A nanobody against a glycosyl transferase family 28 domain

The surface covered by this nanobody was a patchwork of helices and loops, where exposed hydrophobic side chains lay beside polar and charged ones. It belonged to a glycosyl transferase family 28 C-terminal domain-containing protein from the Terrabacteria group.

The target sequence was: MILVLLGTQNNSFHRLLEEVEKNIKNKTIQEEVIVQAGYTKFESKNMKIIDLMSKEELAEYQDKASLIITHGGVGSIISSIEKGKKVIAVPRKHEYGEHVNNHQIQIIKDFTDKGYIIGIENVEDLHDAIIKSKTFEPIKYQPNNSKMLKIIENFIENI

The starting nanobody was: QVQLQESGGGLVQAGGSLRLSCAVSGSTFSSYIIDWYRQAPGKQRELVASLLFGVVTRYADSVKGRFTITRDNAKNTVYLQMNSLKPEDTAVYYCHALEFDDYTDLPKGDYWGQGTQVTVSS

The two are predicted to dock like this:
Amino acid sequence: MILVLLGTQNNSFHRLLEEVEKNIKNKTIQEEVIVQAGYTKFESKNMKIIDLMSKEELAEYQDKASLIITHGGVGSIISSIEKGKKVIAVPRKHEYGEHVNNHQIQIIKDFTDKGYIIGIENVEDLHDAIIKSKTFEPIKYQPNNSKMLKIIENFIENI
Amino acid sequence: QVQLQESGGGLVQAGGSLRLSCAVSGSTFSSYIIDWYRQAPGKQRELVASLLFGVVTRYADSVKGRFTITRDNAKNTVYLQMNSLKPEDTAVYYCHALEFDDYTDLPKGDYWGQGTQVTVSS
């Protein structure tokens, strides 16, 4: 199954769910889709929309997922990588009222450049990212990896 | 809210070992920086070791190679293994958690344990 993580932020990320819906309808996605929607309101017969998940429920869905599509939250990305999952990350953007700033763009770039995830900047690129994920070989998470250290140091220095 | 409960302090002879535990209630480590601090009498509190988002560890120079921070996800617990202890390691050791908001990527709160005494005799 494919897991979509929007987090629990008050601001809507409706744009991402619209793009996921398009990829279900055009058969790019043929697996069951489960969504942690948080406060994002979206109606679909093609996805299972769950507003809030417990941390235990989230961990169970992450364990079952074949692919995780997530917003650019550091916690969502790290928890998915730690479980060895393939991750596509899509930034919430200030211009769409989705985030207080554009920091998710840099977070996603840092993880992408180190080979941990497939980062896209524009939701319209989701189709190609899903196709790429089928052959993508992420760098395996290792404790105290120097690449992960640099990502986390950059995140801390820029908050 | 997050609650921190430390244990494992005590009296040990120089060259000995102790393992401190910090139970972190109600959360996963991917949203936190978990730290161990220590404070000797008359000194400022100093950072000893950090576990960053469950995946990266950092150590003060004074403890590198002797102390190891680890975690147990099933028990939601962070450990500080302290080997080759010296009298200079005598202090109250505190567990600290800095919680991050996954939307703003900013700290939204920090939490301290009550501390556990470590005494290293010569």
């Amino acid at each position: 199954m494919i897991l979509v993580l929007l987090g629990t932020q008050n601001n809507s990320f409706h744009r991402l769910l619209e793009e996921v819906e398009k990829n279900i309808k055009n058969k790019t996605i043929q697996e069951e889709v489960i969504v942690q929607a948080g406060y994002t309101k979206f109606e679909s017969k093609n996805m299972k929309i769950i507003d809030l998940m417990s941390k235990e429920e989230l961990a169970e869905y992450q364990d079952k997922a074949s692919l995780i599509i997530t917003h650019g939250g550091v916690g969502s990305i790290i928890s998915s990588i730690e479980k060895g999952k393939k991750v596509i990350a899509v930034p919430r953007k200030h211009e769409y009222g989705e985030h207080v700033n554009n920091h998710q763009i840099q977070i996603i770039k840092d993880f992408t450049d180190k080979g941990y995830i497939i980062g896209i900047e524009n939701v319209e690129d989701l189709h190609d990212a899903i196709i790429k994920s089928k052959t993508f070989e992420p760098i395996k998470y290792q404790p105290n990896n120097s690449k992960m250290l640099k990502i986390i140091e950059n995140f801390i220095e820029n908050i | 809210q997050v609650q921190l409960q430390e244990s494992g302090g005590g009296l040990v002879q120089a060259g000995g070992s102790l393992r401190l535990s910090c139970a972190v209630s109600g959360s996963t480590f991917s949203s936190y920086i978990i730290d161990w601090y220590r404070q000797a009498p008359g000194k400022q509190r100093e950072l000893v070791a950090s576990l960053l988002f469950g995946v990266v560890t950092r150590y003060a120079d004074s403890v590198k190679g002797r102390f190891t921070i680890t975690r147990d996800n099933a028990k939601n617990t962070v450990y500080l293994q302290m080997n080759s202890l010296k009298p200079e390691d005598t202090a109250v050791y505190y567990c600290h958690a800095l919680e991050f908001d996954d939307y703003t990527d900013l700290p939204k709160g920090d939490y301290w344990g009550q501390g556990t005494q470590v005494t290293v005799s010569s």

Every structure and every change in binding came from computer prediction, with nothing measured at the bench. Residues were numbered sequentially along each chain, not by an antibody convention.

At the start, the binder's CDR2 lay against target I78, M148, L149, I152 and F155. CDR3 reached from target F155 and I159 across to Q9 and H99, while CDR1 met K55 and S79. Each mutant was built on the best design so far, the working design, and compared with it.

The first mutant combined T28->P, I33->L, L52->I and D105->W, and computed binding went down. Binder T28 had rested on target K55, I33 had grazed I156, L52 had met I152, and D105 had lain against I107 and F155. The mutant could not be placed reliably. Tryptophan may have been too bulky, but its effect was not isolated.

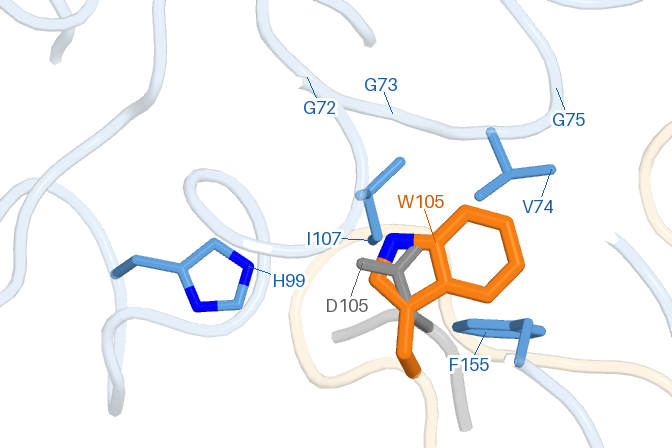
Binder D105->W near target V74, I107 and F155, with the old side chain gray, the new one orange and target residues blue. These views use one predicted model apiece and draw its polar contacts as dashes; the text counts only contacts that most of the models share.

With I33->L, G54->Y, V56->I and D105->P, the nanobody was predicted to bind more weakly. Binder G54 had sat at the edge of target E82 and Y141, and V56 had covered M148 and L149. Replacing a glycine and adding a proline could each have restricted a loop, though the new structure was too uncertain to tell.

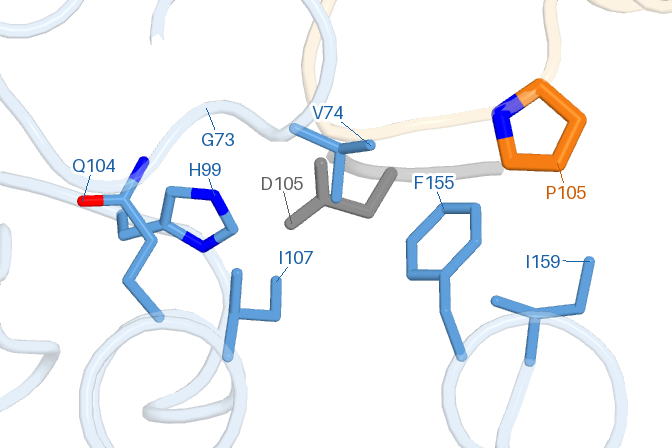
Binder D105->P, overlaid on the earlier pose, near target V74, I107 and F155.

F53->I, alone in CDR2, was computed to be unfavorable. The binder's ring had nestled among target I78, I152 and F155, and without it no dependable binding arrangement emerged. Since isoleucine is also hydrophobic, the patch probably called for the ring's size and flat shape.

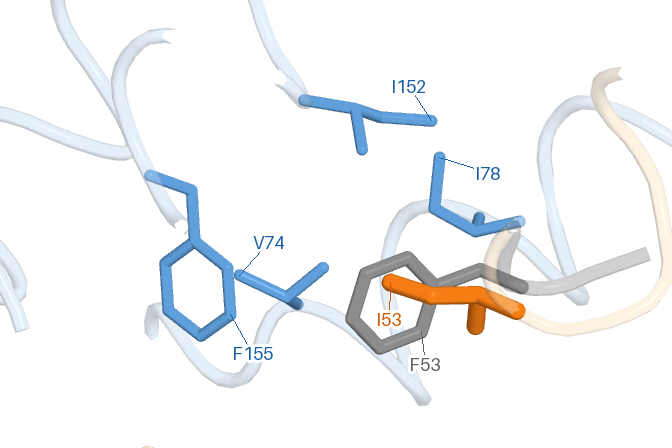
Binder F53->I among target V74, I78, I152 and F155.

T57->D weakened the modelled interaction. Binder T57 had hydrogen bonded to target N144 through both backbone and side chain, whereas the mutant's placement was doubtful. A negative charge may have been unwelcome at this end of CDR2.

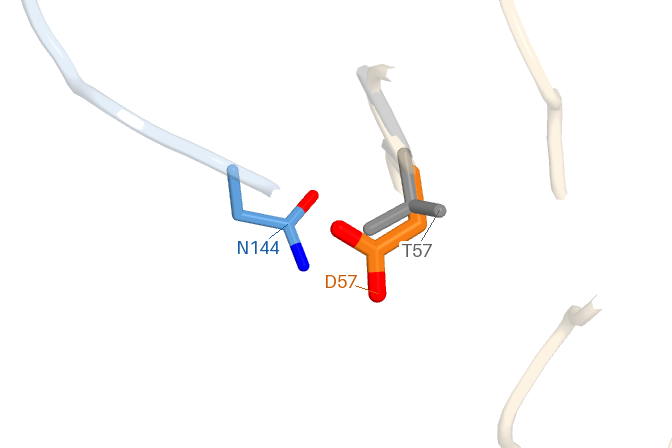
Binder T57->D, overlaid on the earlier pose, beside target N144.

After G26->F in CDR1, computed binding went up. The glycine had only brushed target K55, and the phenylalanine found no lasting partner. Elsewhere, binder D105 gained contact with target V74, but nothing at the mutated site explained the result. This mutant replaced the start as the working design.

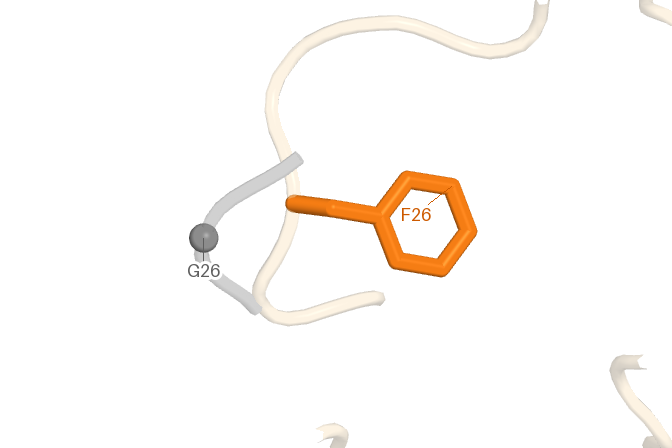
Binder G26->F, with no target residue close enough to be drawn.

Together, G54->K, T104->I, D105->V and L106->G sent computed binding sharply down. Binder D105 had by now been hydrogen bonding to the backbone of target V74, and L106 had leaned on I159, while G54 and T104 had offered little contact. No trustworthy complex was predicted. Removing a polar group and its hydrophobic neighbor plausibly loosened CDR3, although any of the mutations could have contributed.

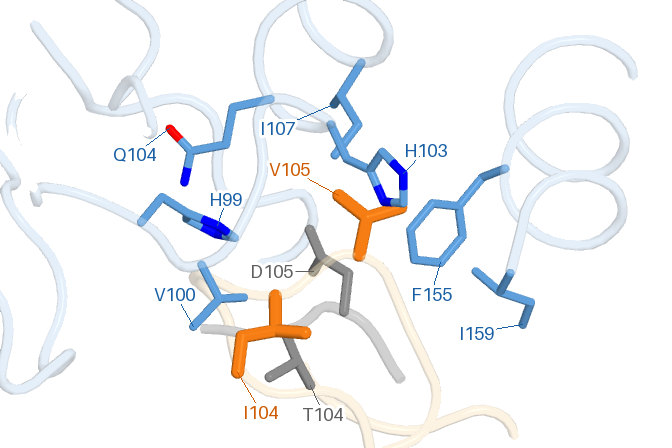
Binder D105->V and T104->I near target H99, V100, I107 and F155.

A mutant carrying L52->Y, V56->F and D105->W was predicted to bind far more weakly. Binder L52 had fitted against target I152 and I156, V56 against M148 and L149, and D105 against V74 and F155. With large aromatics at all these sites, the nanobody had no clear position, which suggested crowding.

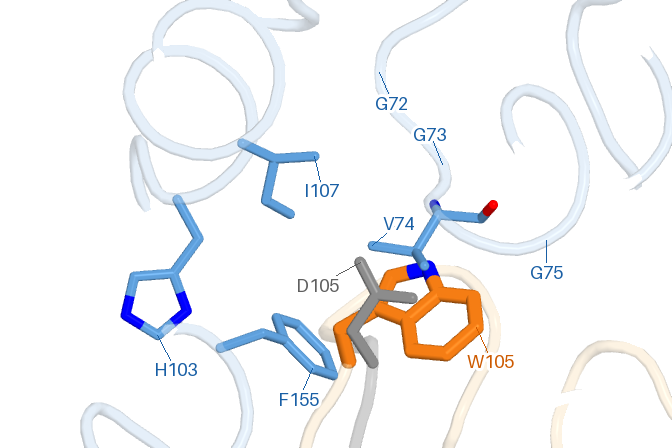
Binder D105->W near target G72, G73, V74 and F155.

F53->N was computed to be strongly unfavorable. The binder gave up the ring that had met target I78, I152 and F155, and its docking became uncertain. A small polar amide seemed a poor match for a hydrophobic patch where even isoleucine had fallen short.

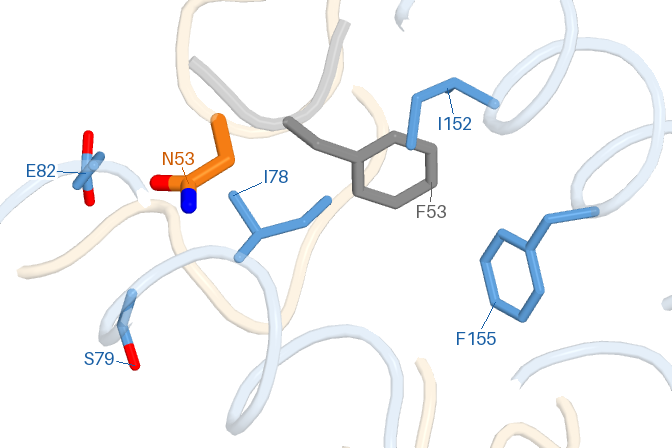
Binder F53->N near target I78, I152 and F155.

The modelled interaction became much weaker with I33->Q, V56->N, D105->A and L106->F. Polar side chains replaced those facing target I156, M148 and L149, alanine lacked the group that had bonded to target V74, and the residue beside target I159 grew. Without a reliable structure, these possible costs could not be separated.

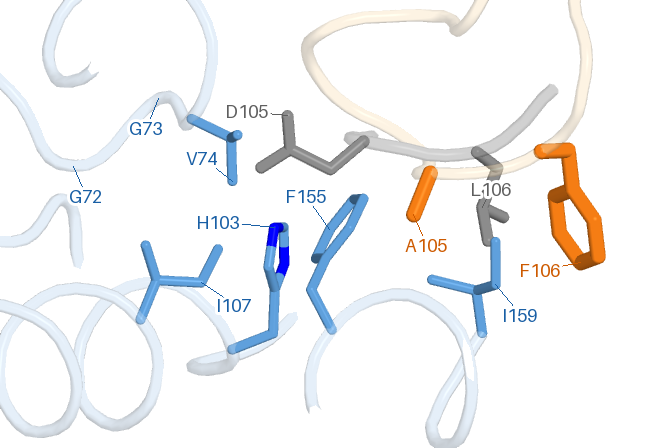
Binder D105->A and L106->F, overlaid on the earlier pose, near target V74, F155 and I159.

With T57->H, the nanobody was predicted to bind more tightly. Histidine gave up threonine's hydrogen bonds to target N144 and only skimmed Y141 and L149. The whole binder shifted: its V55 also let go of N144, but F53 reached target V74, R58 met L149, and D105 hydrogen bonded to H99. The benefit probably came from this repositioning, and H57 was kept.

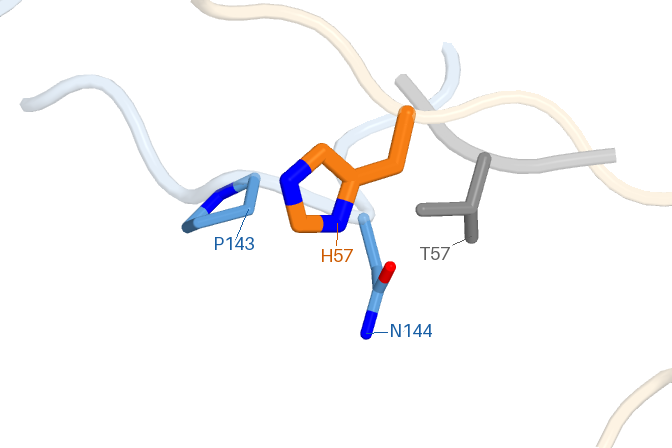
Binder T57->H beside target P143 and N144.

D105->N strengthened the modelled interaction. The aspartate had hydrogen bonded to target H99, whereas asparagine bonded to the backbone of target G72 and V74 and lay against V74 and F155. An amide can donate hydrogen bonds as well as accept them, and it costs less to bury than a charge, which likely suited this spot. N105 joined the working design.

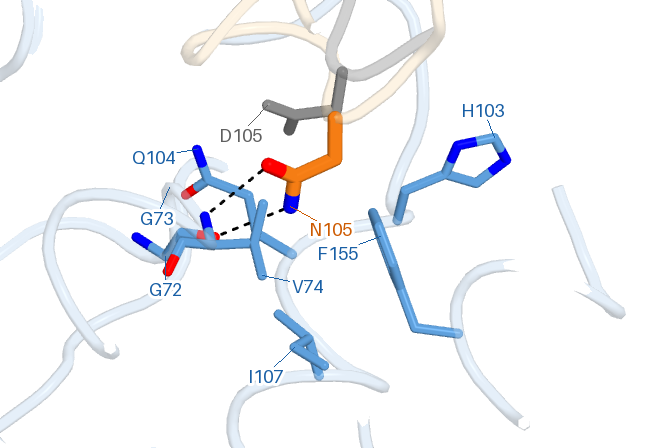
Binder D105->N near target G72, G73, V74 and F155.

Computed binding fell steeply with R58->S. The binder's arginine had stretched along target L149 and formed a salt bridge with E153. Serine was presumably too short for the first role and had no charge for the second, and the mutant found no convincing position.

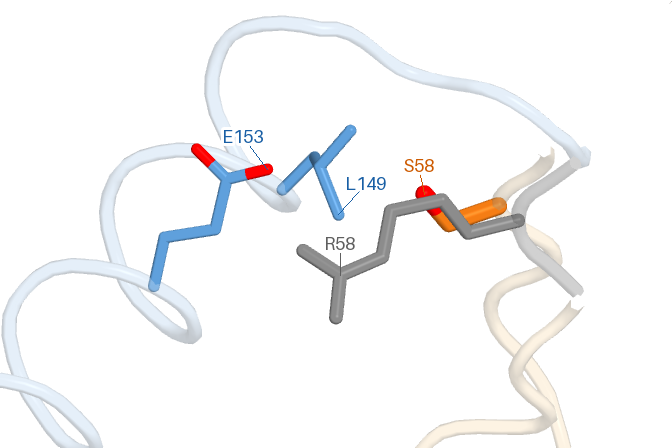
Binder R58->S beside target L149 and E153.

The combination of S30->Y, H57->P and Y103->T was computed to be favorable. Binder S30 had touched target G75, and tyrosine extended that reach to S79 and hydrogen bonded to E82. P57 remained peripheral. In CDR3, T103 lost tyrosine's hydrogen bonds to target N11 and the E98 to V100 stretch but stayed against Q9, R92 and H99, while binder D102 gained a bond to the backbone of target S76. All three mutations were carried forward, their separate contributions unknown.

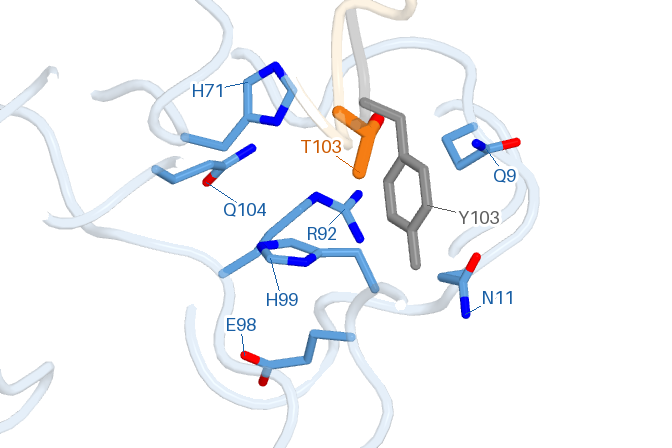
Binder Y103->T near target Q9, N11, R92 and H99.

Next came F26->G, F29->L, E99->L and T103->D, and computed binding rose. Binder D103 stayed beside target Q9 and R92 and added a salt bridge with R92, which neutral threonine could not make. The restored G26 hydrogen bonded through its backbone to target K55, as binder S27 and N73 lost such bonds. Binder positions 29 and 99 had no persistent target partner before or after. Charge pairing was a plausible explanation, though never tested alone, and the whole set entered the working design.

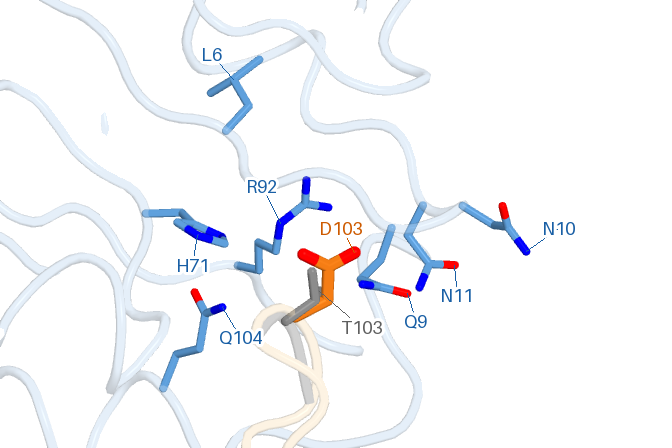
Binder T103->D near target Q9, R92 and Q104.

N105->G made the modelled interaction far weaker. Asparagine's hydrogen bonds to the backbone of target G72 and V74 disappeared, along with its close fit against G73, V74 and F155. Glycine made only glancing contact with target H99, F155 and I159, which supported reading the amide as an anchor for CDR3.

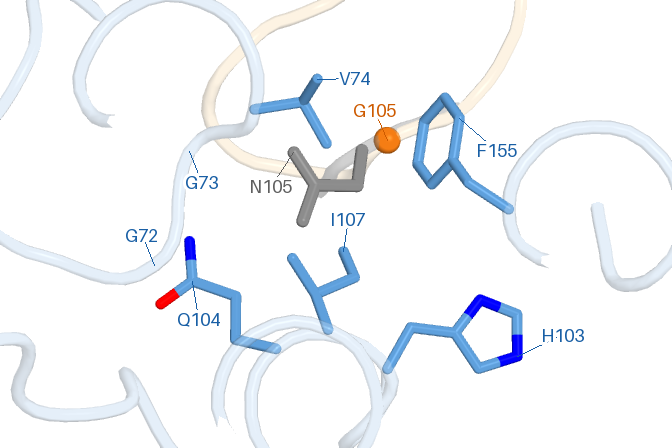
Binder N105->G near target G72, G73, V74 and F155.

S31->L, I34->V, P57->K and D110->E were jointly computed to be very unfavorable. Binder L31 gained contact with target V74, K57 merely brushed N144, and positions 34 and 110 stayed off the interface. Meanwhile, binder G26 and T28 lost target K55, and V56 lost Y141. The leucine may have displaced CDR1, but contacts were also gained elsewhere, so the size of the drop was not well explained.

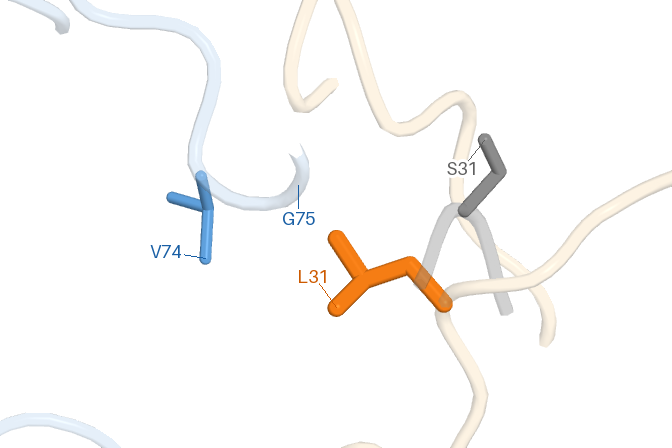
Binder S31->L beside target V74 and G75.

With V56->N alone, the nanobody was predicted to bind much more weakly. Valine had sat among target Y141, M148, L149 and I152, whereas asparagine retained only L149. Here an amide probably paid the cost of shedding water without finding hydrogen bond partners in return.

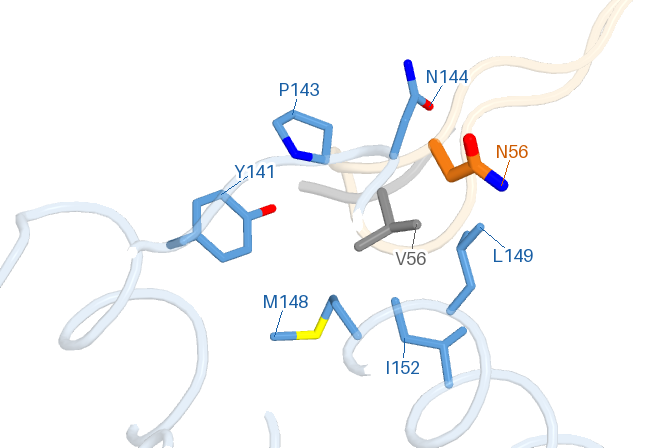
Binder V56->N among target Y141, M148, L149 and I152.

L52->V, V55->D, D101->Y and D103->G lowered computed binding greatly. Binder L52 had met target I152, V55 had lain on I78, E82 and Y141, D101 had touched Q9, and D103 had paired with R92. The mutant's placement was unresolved. Putting an acid beside target E82 and removing one from beside R92 were both likely penalties, though neither was isolated.

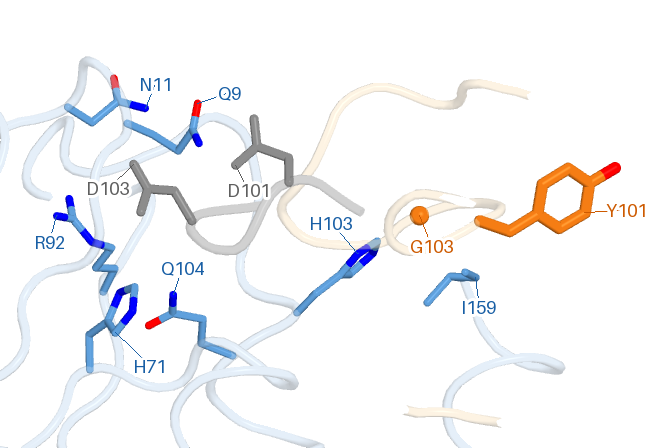
Binder D103->G and D101->Y, overlaid on the earlier pose, near target Q9, R92 and Q104.

The best design overall was therefore the mutant that introduced F26->G, F29->L, E99->L and T103->D. It was predicted to bind far more tightly than the start, with a confidently modelled interface. Its net mutations were F29->L, S30->Y, T57->P, E99->L, Y103->D and D105->N.

Its sequence was: QVQLQESGGGLVQAGGSLRLSCAVSGSTLYSYIIDWYRQAPGKQRELVASLLFGVVPRYADSVKGRFTITRDNAKNTVYLQMNSLKPEDTAVYYCHALLFDDDTNLPKGDYWGQGTQVTVSS

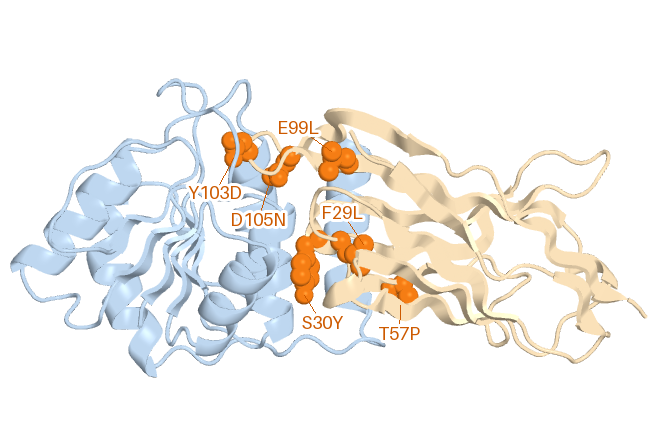
The whole final complex, with the target pale blue, the binder pale orange and side chains that differ from the start as orange spheres.

The predictions favored a binder with a closely fitted hydrophobic CDR2: an aromatic F53 against target V74, I78, I152 and F155, and a compact, nonpolar V56 against Y141, M148, L149 and I152. Beside that patch they favored a long, positive R58 facing target E153, and in CDR3 a neutral amide, N105, bonded to the backbone of target G72 and V74. Single mutations supported each of these. An acid at binder 103 facing target R92 and a tyrosine at binder 30 reaching target E82 had support only from combinations.

The changes to avoid, by the same predictions, were removing the ring at binder 53, making 56 polar, putting an acid at 57, and cutting back the side chain at 58 or 105. Mutants with bulky aromatics at 52, 56 or 105, or an acid at 55, also fared poorly, though always alongside other mutations. In the models, this target preferred hydrophobic side chains of fitting size on its helices, with polar groups placed where a backbone or an opposite charge could meet them.